# Substitutions in a minibinder against an acyl-CoA thioesterase

The target was an acyl-CoA thioesterase from Pseudomonadota.

Target sequence: MSDSGQDLHASGMLAPFKYYLCVRYGECDAQNVVFNARYGDYIDVACMEFFRSLGYTHGDDGLEVQLVKQTTEWMAASRYHDILEISLWVSKVGNTSFIVQAEFRHAGREKVVAQSETVYVRVHSSTKQKFPLTPEMKTKLLQGAPGIKVDHAGMLT

Starting binder sequence: MTMLDAALMFRATPEVQRKDAGGERVTITSRRVEEDDGVYVRQIVRVIHQDGSRDVLTARVMIQRN

A model of the two together, with the target as the first chain:
Amino acid sequence: MSDSGQDLHASGMLAPFKYYLCVRYGECDAQNVVFNARYGDYIDVACMEFFRSLGYTHGDDGLEVQLVKQTTEWMAASRYHDILEISLWVSKVGNTSFIVQAEFRHAGREKVVAQSETVYVRVHSSTKQKFPLTPEMKTKLLQGAPGIKVDHAGMLT
Amino acid sequence: MTMLDAALMFRATPEVQRKDAGGERVTITSRRVEEDDGVYVRQIVRVIHQDGSRDVLTARVMIQRN
């Protein structure tokens, strides 16, 4: 849909957290197409920035996570020099786990080119054993970071 | 923090990466599996072709030895 470049309706809903990166040469095969495996790295860095935008850091609030499952679906290829826009939100929060949804678009276009669902479990940083999310964590994760953008593609020049 | 090591599936589906939207759908599910001898990633690749036929491929790769 070419006319819906906005992430907001007139009703005032903010778009989910967005992360921007530029695909680099070393991430592509001989036909300049991004390897499927690289999307795991893109999701990882985008998720770390998402948690940071919620106020969680690796050593401060103790939101340590372990990735236990990830499902990714591709609908179109990405190529060298593409700018990926990655939208992130939490779709489910359990007692110790939560699910992050990611939608990939080429920046400025509406079509979803890939999407993923990642299951994280909260773990103790020292023992890596799982333990419960706090009520505050559950609330913050479900709220997400709507309207926040992190630009690691250099679009703001 | 634990990363999913999706790099081990370099061989997945170049056809999807070369095609525009809609013709075939590819999903990859990766799951962390802990066993007595180590930690593995188990991957399942599902392809739904344009004619509706389906393929399933699996892989299992150790990422940490105990």

All structures and changes in binding described here were computed predictions, and none was measured experimentally.

## Trial 1. Position 21

Changing the binder from A to V at position 21 left predicted binding about the same. This loop alanine had only grazed target A76, whereas valine rested against target A76 and A77. The added nonpolar contact brought no evident benefit, so the starting sequence remained the working design.

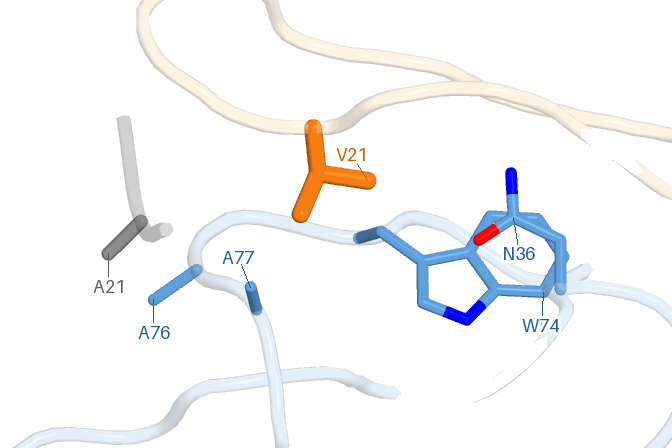
A to V at position 21, with the old binder laid onto the new pose, showing the old side chain in gray, the new one in orange and target N36, W74, A76 and A77 in blue. In every panel, a dashed line is a polar contact in that particular model; some don't hold up in repeat predictions, and the text doesn't count them.

## Trial 2. Positions 4 and 11

Two substitutions in the first helix, L to Y at position 4 and R to L at position 11, were together predicted to stabilize the complex. Neither original residue had made steady contact with the target. Tyrosine hydrogen-bonded to the backbone of target G40 and lay against G40, D44 and L67, while leucine met target N36 and A37. The binder also shifted, and its L8 gained contact with target A37.

Engaging the helix probably helped, although this trial alone could not apportion the credit. Both substitutions were carried forward.

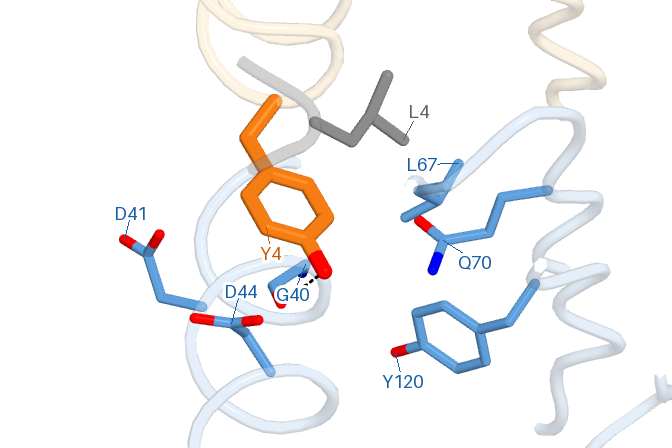
L to Y at position 4, with target G40, D41, D44, L67, Q70 and Y120.

## Trial 3. Positions 24 and 29

With E to Y at position 24 and T to Q at position 29, the modelled interaction got weaker. Binder residue 24 touched the target only lightly in either form. Binder T29, however, had hydrogen-bonded to target T71 and leaned on K69, whereas glutamine merely brushed target K69, Q70 and T71. The lost hydrogen bond was a plausible cause, though the substitutions were not separated. Neither was kept.

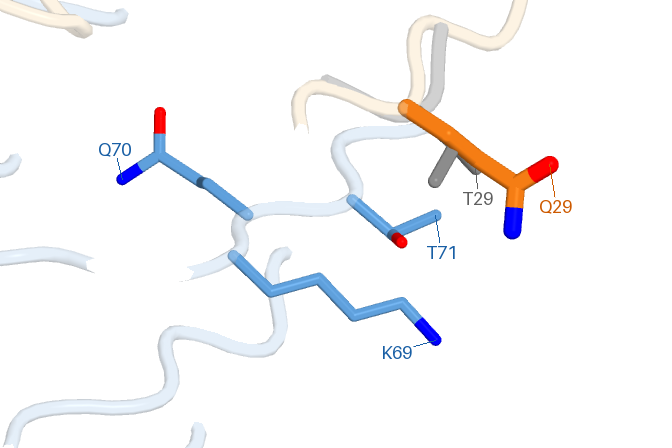
T to Q at position 29, beside target K69, Q70 and T71.

## Trial 4. Position 28

The substitution of I to L at position 28 outperformed the working design in silico. Both residues, in the binder's first strand, formed a backbone hydrogen bond with target T72 and lay against target W74, so the contacts did not explain the gain. Leucine branches farther from the backbone than isoleucine and may have fitted the tryptophan ring more comfortably. It was retained.

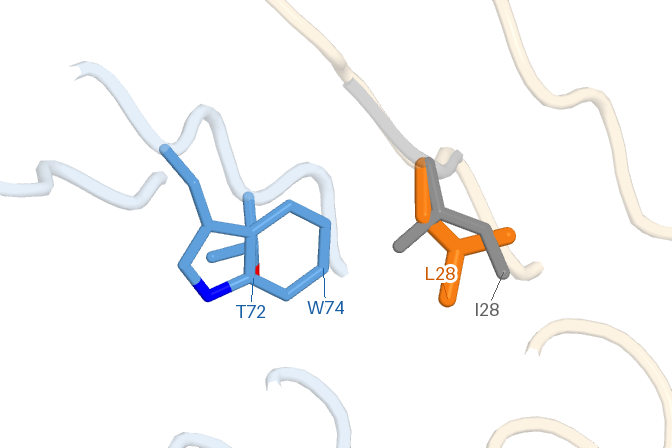
I to L at position 28, with target T72 and W74.

## Trial 5. Position 30

Changing S to D at position 30 made no appreciable difference to predicted binding. Each residue paired with target Q70 through a backbone hydrogen bond, which requires no particular side-chain group and may therefore have tolerated the added charge. Serine stayed.

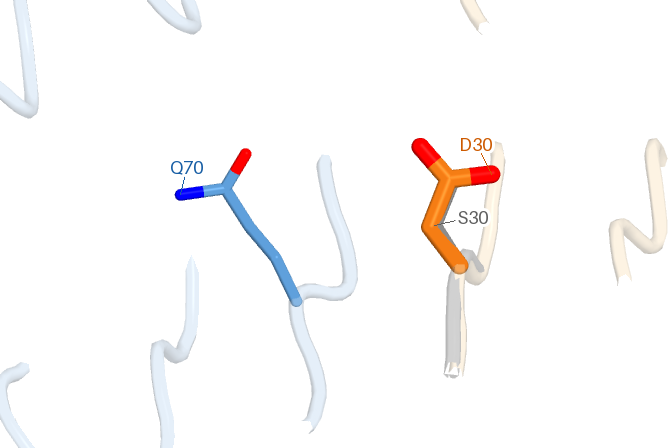
S to D at position 30, next to target Q70.

## Trial 6. Position 32

A variant with R to I at position 32 performed on a par with the working design in silico. Isoleucine preserved the backbone hydrogen bond and packing with target V68 but gave up arginine's hydrogen bond and packing with target Q66. The Q66 contacts thus appeared dispensable, but the substitution was not adopted.

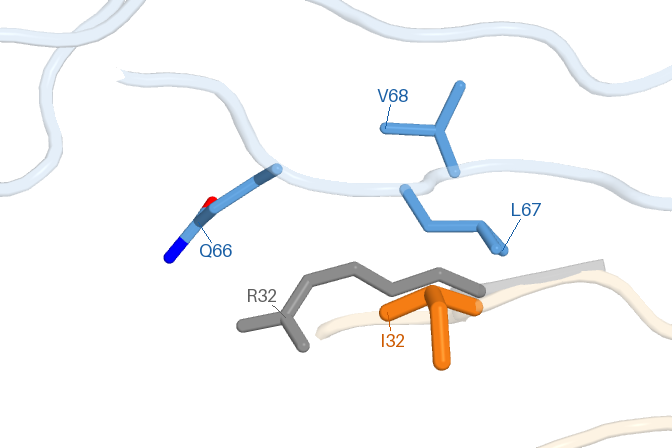
R to I at position 32, with target Q66, L67 and V68.

## Trial 7. Position 31

After R to L at position 31, the modelled interaction was essentially unchanged. Both side chains rested against target K69. Removing a positive charge beside a lysine can relieve repulsion, but no net benefit emerged here, and the binder kept R31.

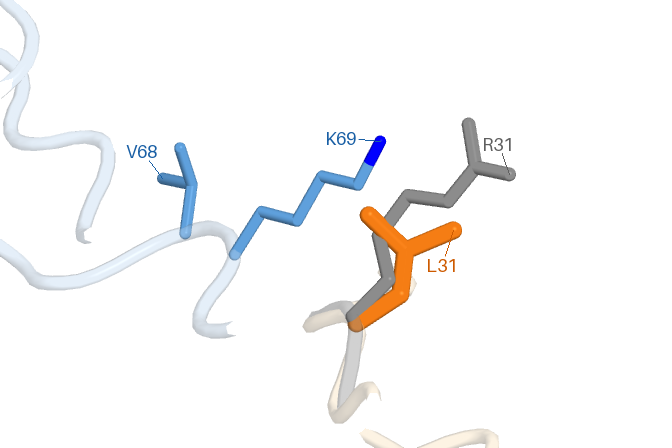
R to L at position 31, near target V68 and K69.

## Trial 8. Position 26

With V to M at position 26, the binder was predicted to bind better. Like valine, methionine made a backbone hydrogen bond with target W74 and packed against that residue. The contact partner was the same, but a longer, flexible, sulfur-containing side chain may have followed the aromatic surface more closely. M26 joined the working design.

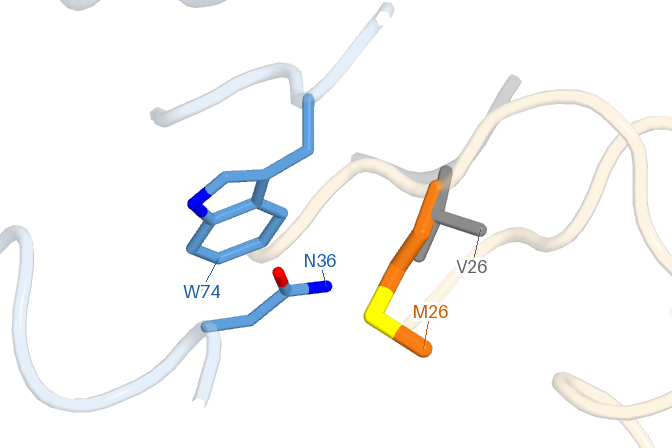
V to M at position 26, with target N36 and W74.

## Trial 9. Position 28

The substitution of L to R at position 28 was predicted to destabilize the complex severely. Arginine maintained the backbone bond to target T72 and the contact with target W74, but the binder shifted. Its Y4 lost the hydrogen bond to target G40, and its L11 lost contact with target N36. A long, charged side chain was probably hard to accommodate in this nonpolar spot, with consequences reaching the helix. Leucine remained.

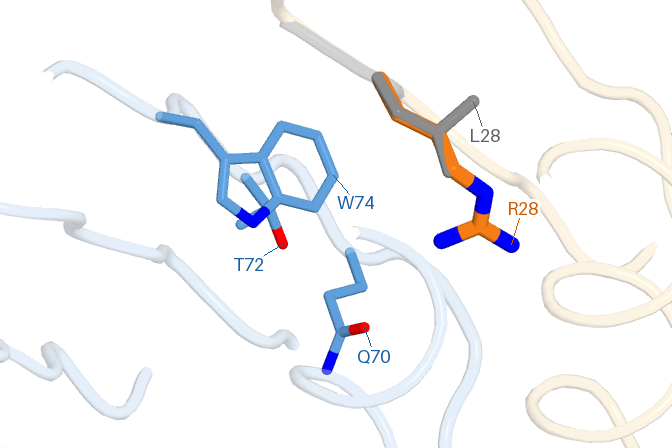
L to R at position 28, with target Q70, T72 and W74.

## Trial 10. Position 4

Changing Y to L at position 4, which restored the starting residue, made the modelled interaction stronger. Leucine still touched target G40 but lacked tyrosine's hydrogen bond and its contacts with target D44 and L67. Elsewhere, binder M3 gained contact with target V68, and binder T27 lost contact with target E73.

The smaller side chain may have let the helix settle more favorably. Leucine was carried forward, and the result suggested that L11 had supplied the benefit in trial 2.

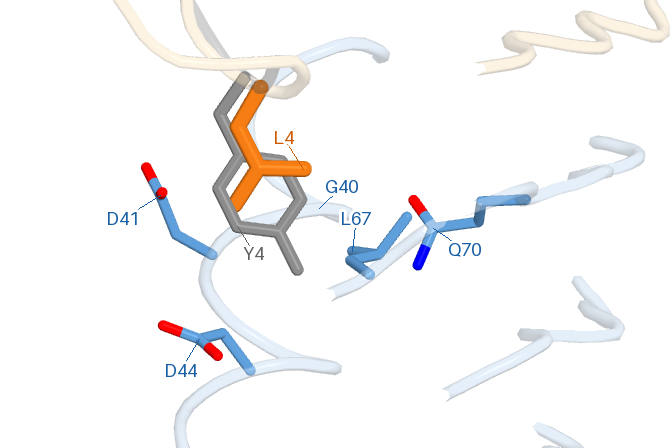
Y to L at position 4, with target G40, D41, D44, L67 and Q70.

## Trial 11. Position 28

A variant carrying L to M at position 28 underperformed in silico. Methionine kept the backbone bond to target T72 and the packing against target W74, and binder T27 even regained contact with target E73, so the contacts left the decline unexplained. Together with trial 4, this implied that shape mattered here as well as hydrophobicity. The working design kept L28.

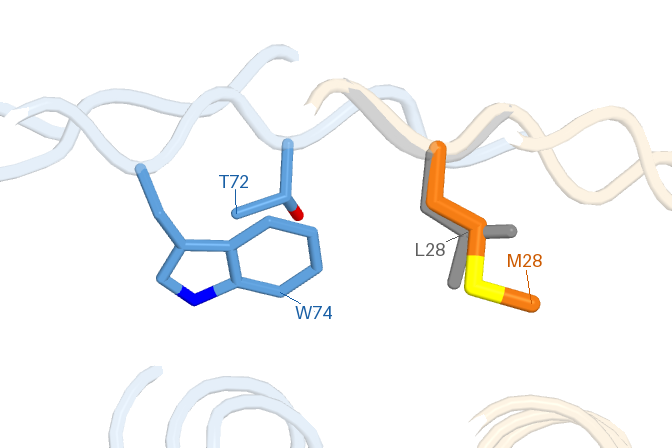
L to M at position 28, beside target T72 and W74.

## Trial 12. Positions 29 and 30

With T to Y at position 29 and S to N at position 30, the binder was predicted to bind far worse. Its T29 had hydrogen-bonded to target T71, and its S30 had paired with the backbone of target Q70. The variant could not be placed reliably, so its contacts were unknown. As in trial 3, replacing the small threonine was a possible cause, but the second substitution could not be excluded. Both were discarded.

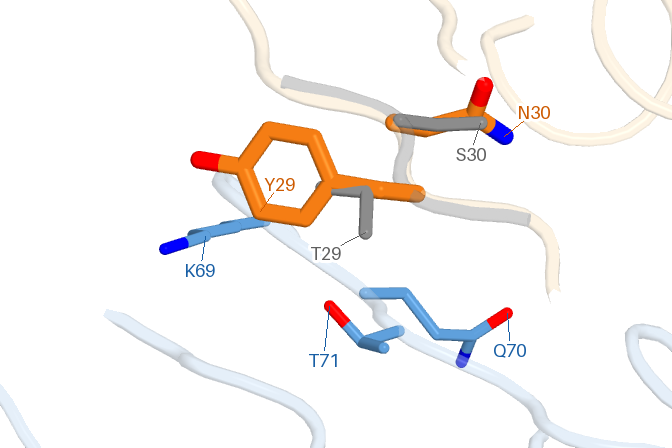
T to Y at position 29 and S to N at position 30, with the variant laid onto the earlier pose beside target K69, Q70 and T71.

## Trial 13. Positions 8 and 23

Combining L to A at position 8 with G to A at position 23 was predicted to stabilize the complex. In the helix, binder L8 had rested against target A37, whereas alanine only skimmed target F35 and A37. Binder loop residue 23 had no consistent target contact in either form. Meanwhile, binder R25 and T27 both gained packing against target E73.

Less bulk at position 8 might have eased the fit, or replacing glycine might have stiffened the loop. The effects were not isolated, and both substitutions were kept.

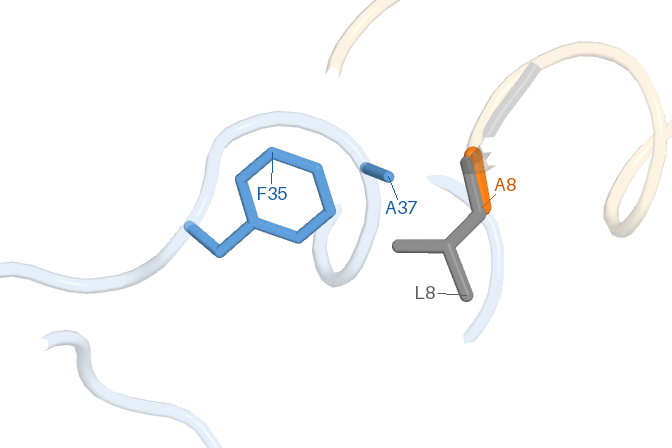
L to A at position 8, with target F35 and A37.

## Trial 14. Position 44

Changing I to V at position 44 left the modelled interaction much as it was. This residue in the binder's second strand made no steady target contact before or after, consistent with a neutral result for a conservative substitution. Isoleucine stayed.

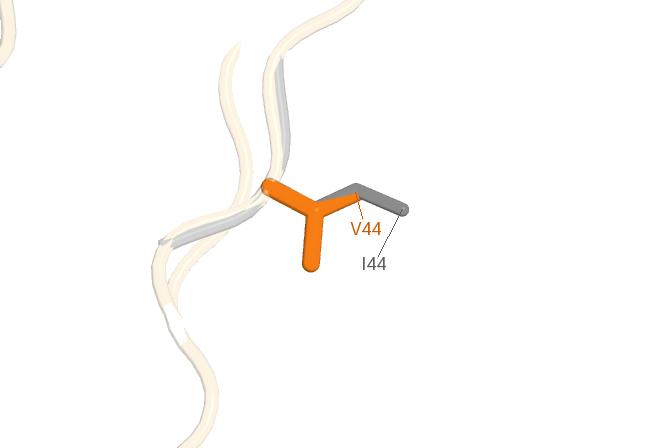
I to V at position 44, with no target residue close enough to be drawn.

## Trial 15. Position 25

After R to Y at position 25, the modelled interaction became far weaker. Arginine had formed a salt bridge with target E73 and lain against E73 and M75. No dependable arrangement emerged for the variant. Because a neutral tyrosine cannot form that salt bridge, loss of the charge pair was a likely explanation. The binder retained R25.

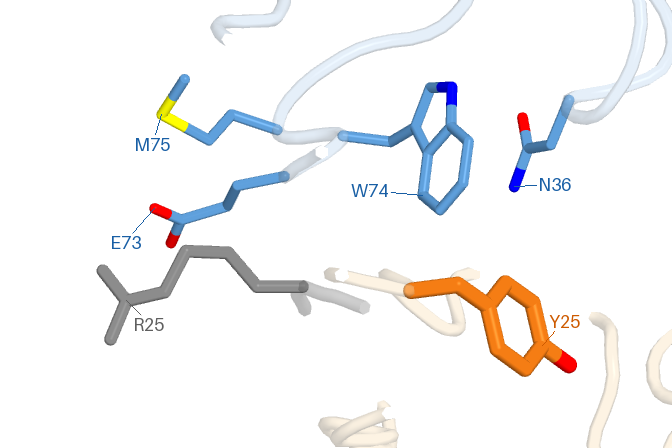
R to Y at position 25, with the variant laid onto the earlier pose near target N36, E73, W74 and M75.

## Trial 16. Positions 11 and 26

The pairing of L to H at position 11 with M to F at position 26 underperformed in silico by a wide margin. Binder L11 had contacted target F35, N36, A37 and W74, but histidine reached only N36 and W74. Phenylalanine preserved the backbone bond and packing with target W74, while binder R25 lost contact with target M75. The more polar histidine, the rigid phenylalanine ring or both may have fitted poorly around the tryptophan. Neither was adopted.

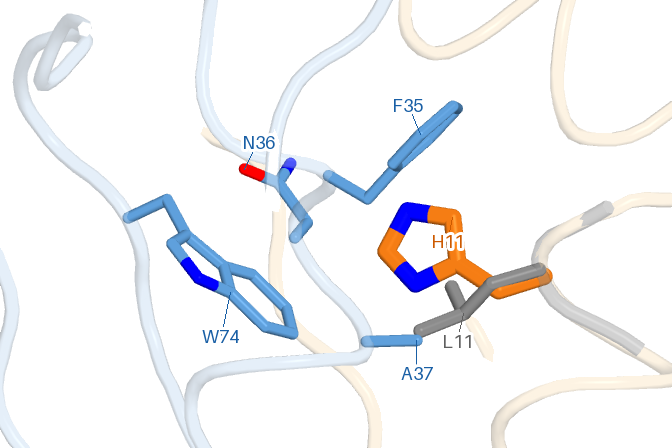
L to H at position 11, with target F35, N36, A37 and W74.

## The final design

The best design overall came from trial 13 and was predicted to bind far better than the start. It differed by L to A at position 8, R to L at position 11, G to A at position 23, V to M at position 26 and I to L at position 28.

Final binder sequence: MTMLDAAAMFLATPEVQRKDAGAERMTLTSRRVEEDDGVYVRQIVRVIHQDGSRDVLTARVMIQRN

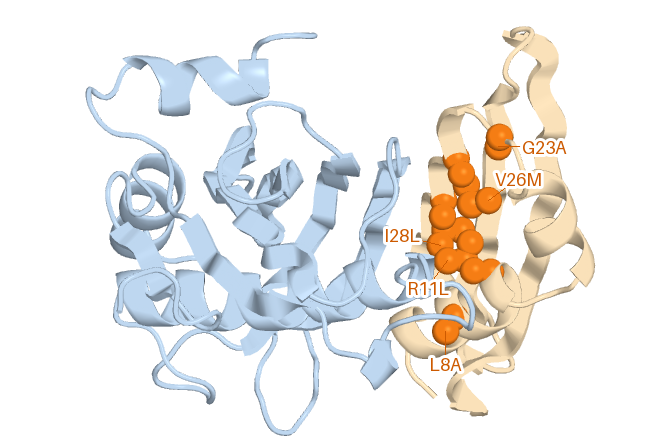
The whole final complex, with the target in pale blue, the binder in pale orange and side chains that differ from the start as orange spheres.

## What the predictions favored

The predictions favored a binder strand paired with a target strand, with backbone hydrogen bonds from binder positions 26, 28, 30 and 32 to target W74, T72, Q70 and V68, respectively. Around target W74 they favored nonpolar, nonaromatic side chains: leucine at binder position 28, methionine at 26 and probably leucine at 11, which also reached target F35, N36 and A37.

Among polar residues, they favored arginine at binder position 25, opposite target E73, and less certainly threonine at 29, opposite target T71. In the binder's helix, leucine was preferred to tyrosine at position 4, against target G40, and alanine at 8 was favored in combination with alanine at loop position 23. Positions 21, 30, 31, 32 and 44 each tolerated the one substitution tested alone there.

The predictions argued strongly against arginine at binder position 28 and tyrosine at 25, and also against methionine at 28. Larger residues at 29, and aromatic rings at 11 and 26, were disfavored as well, although that evidence came only from paired substitutions.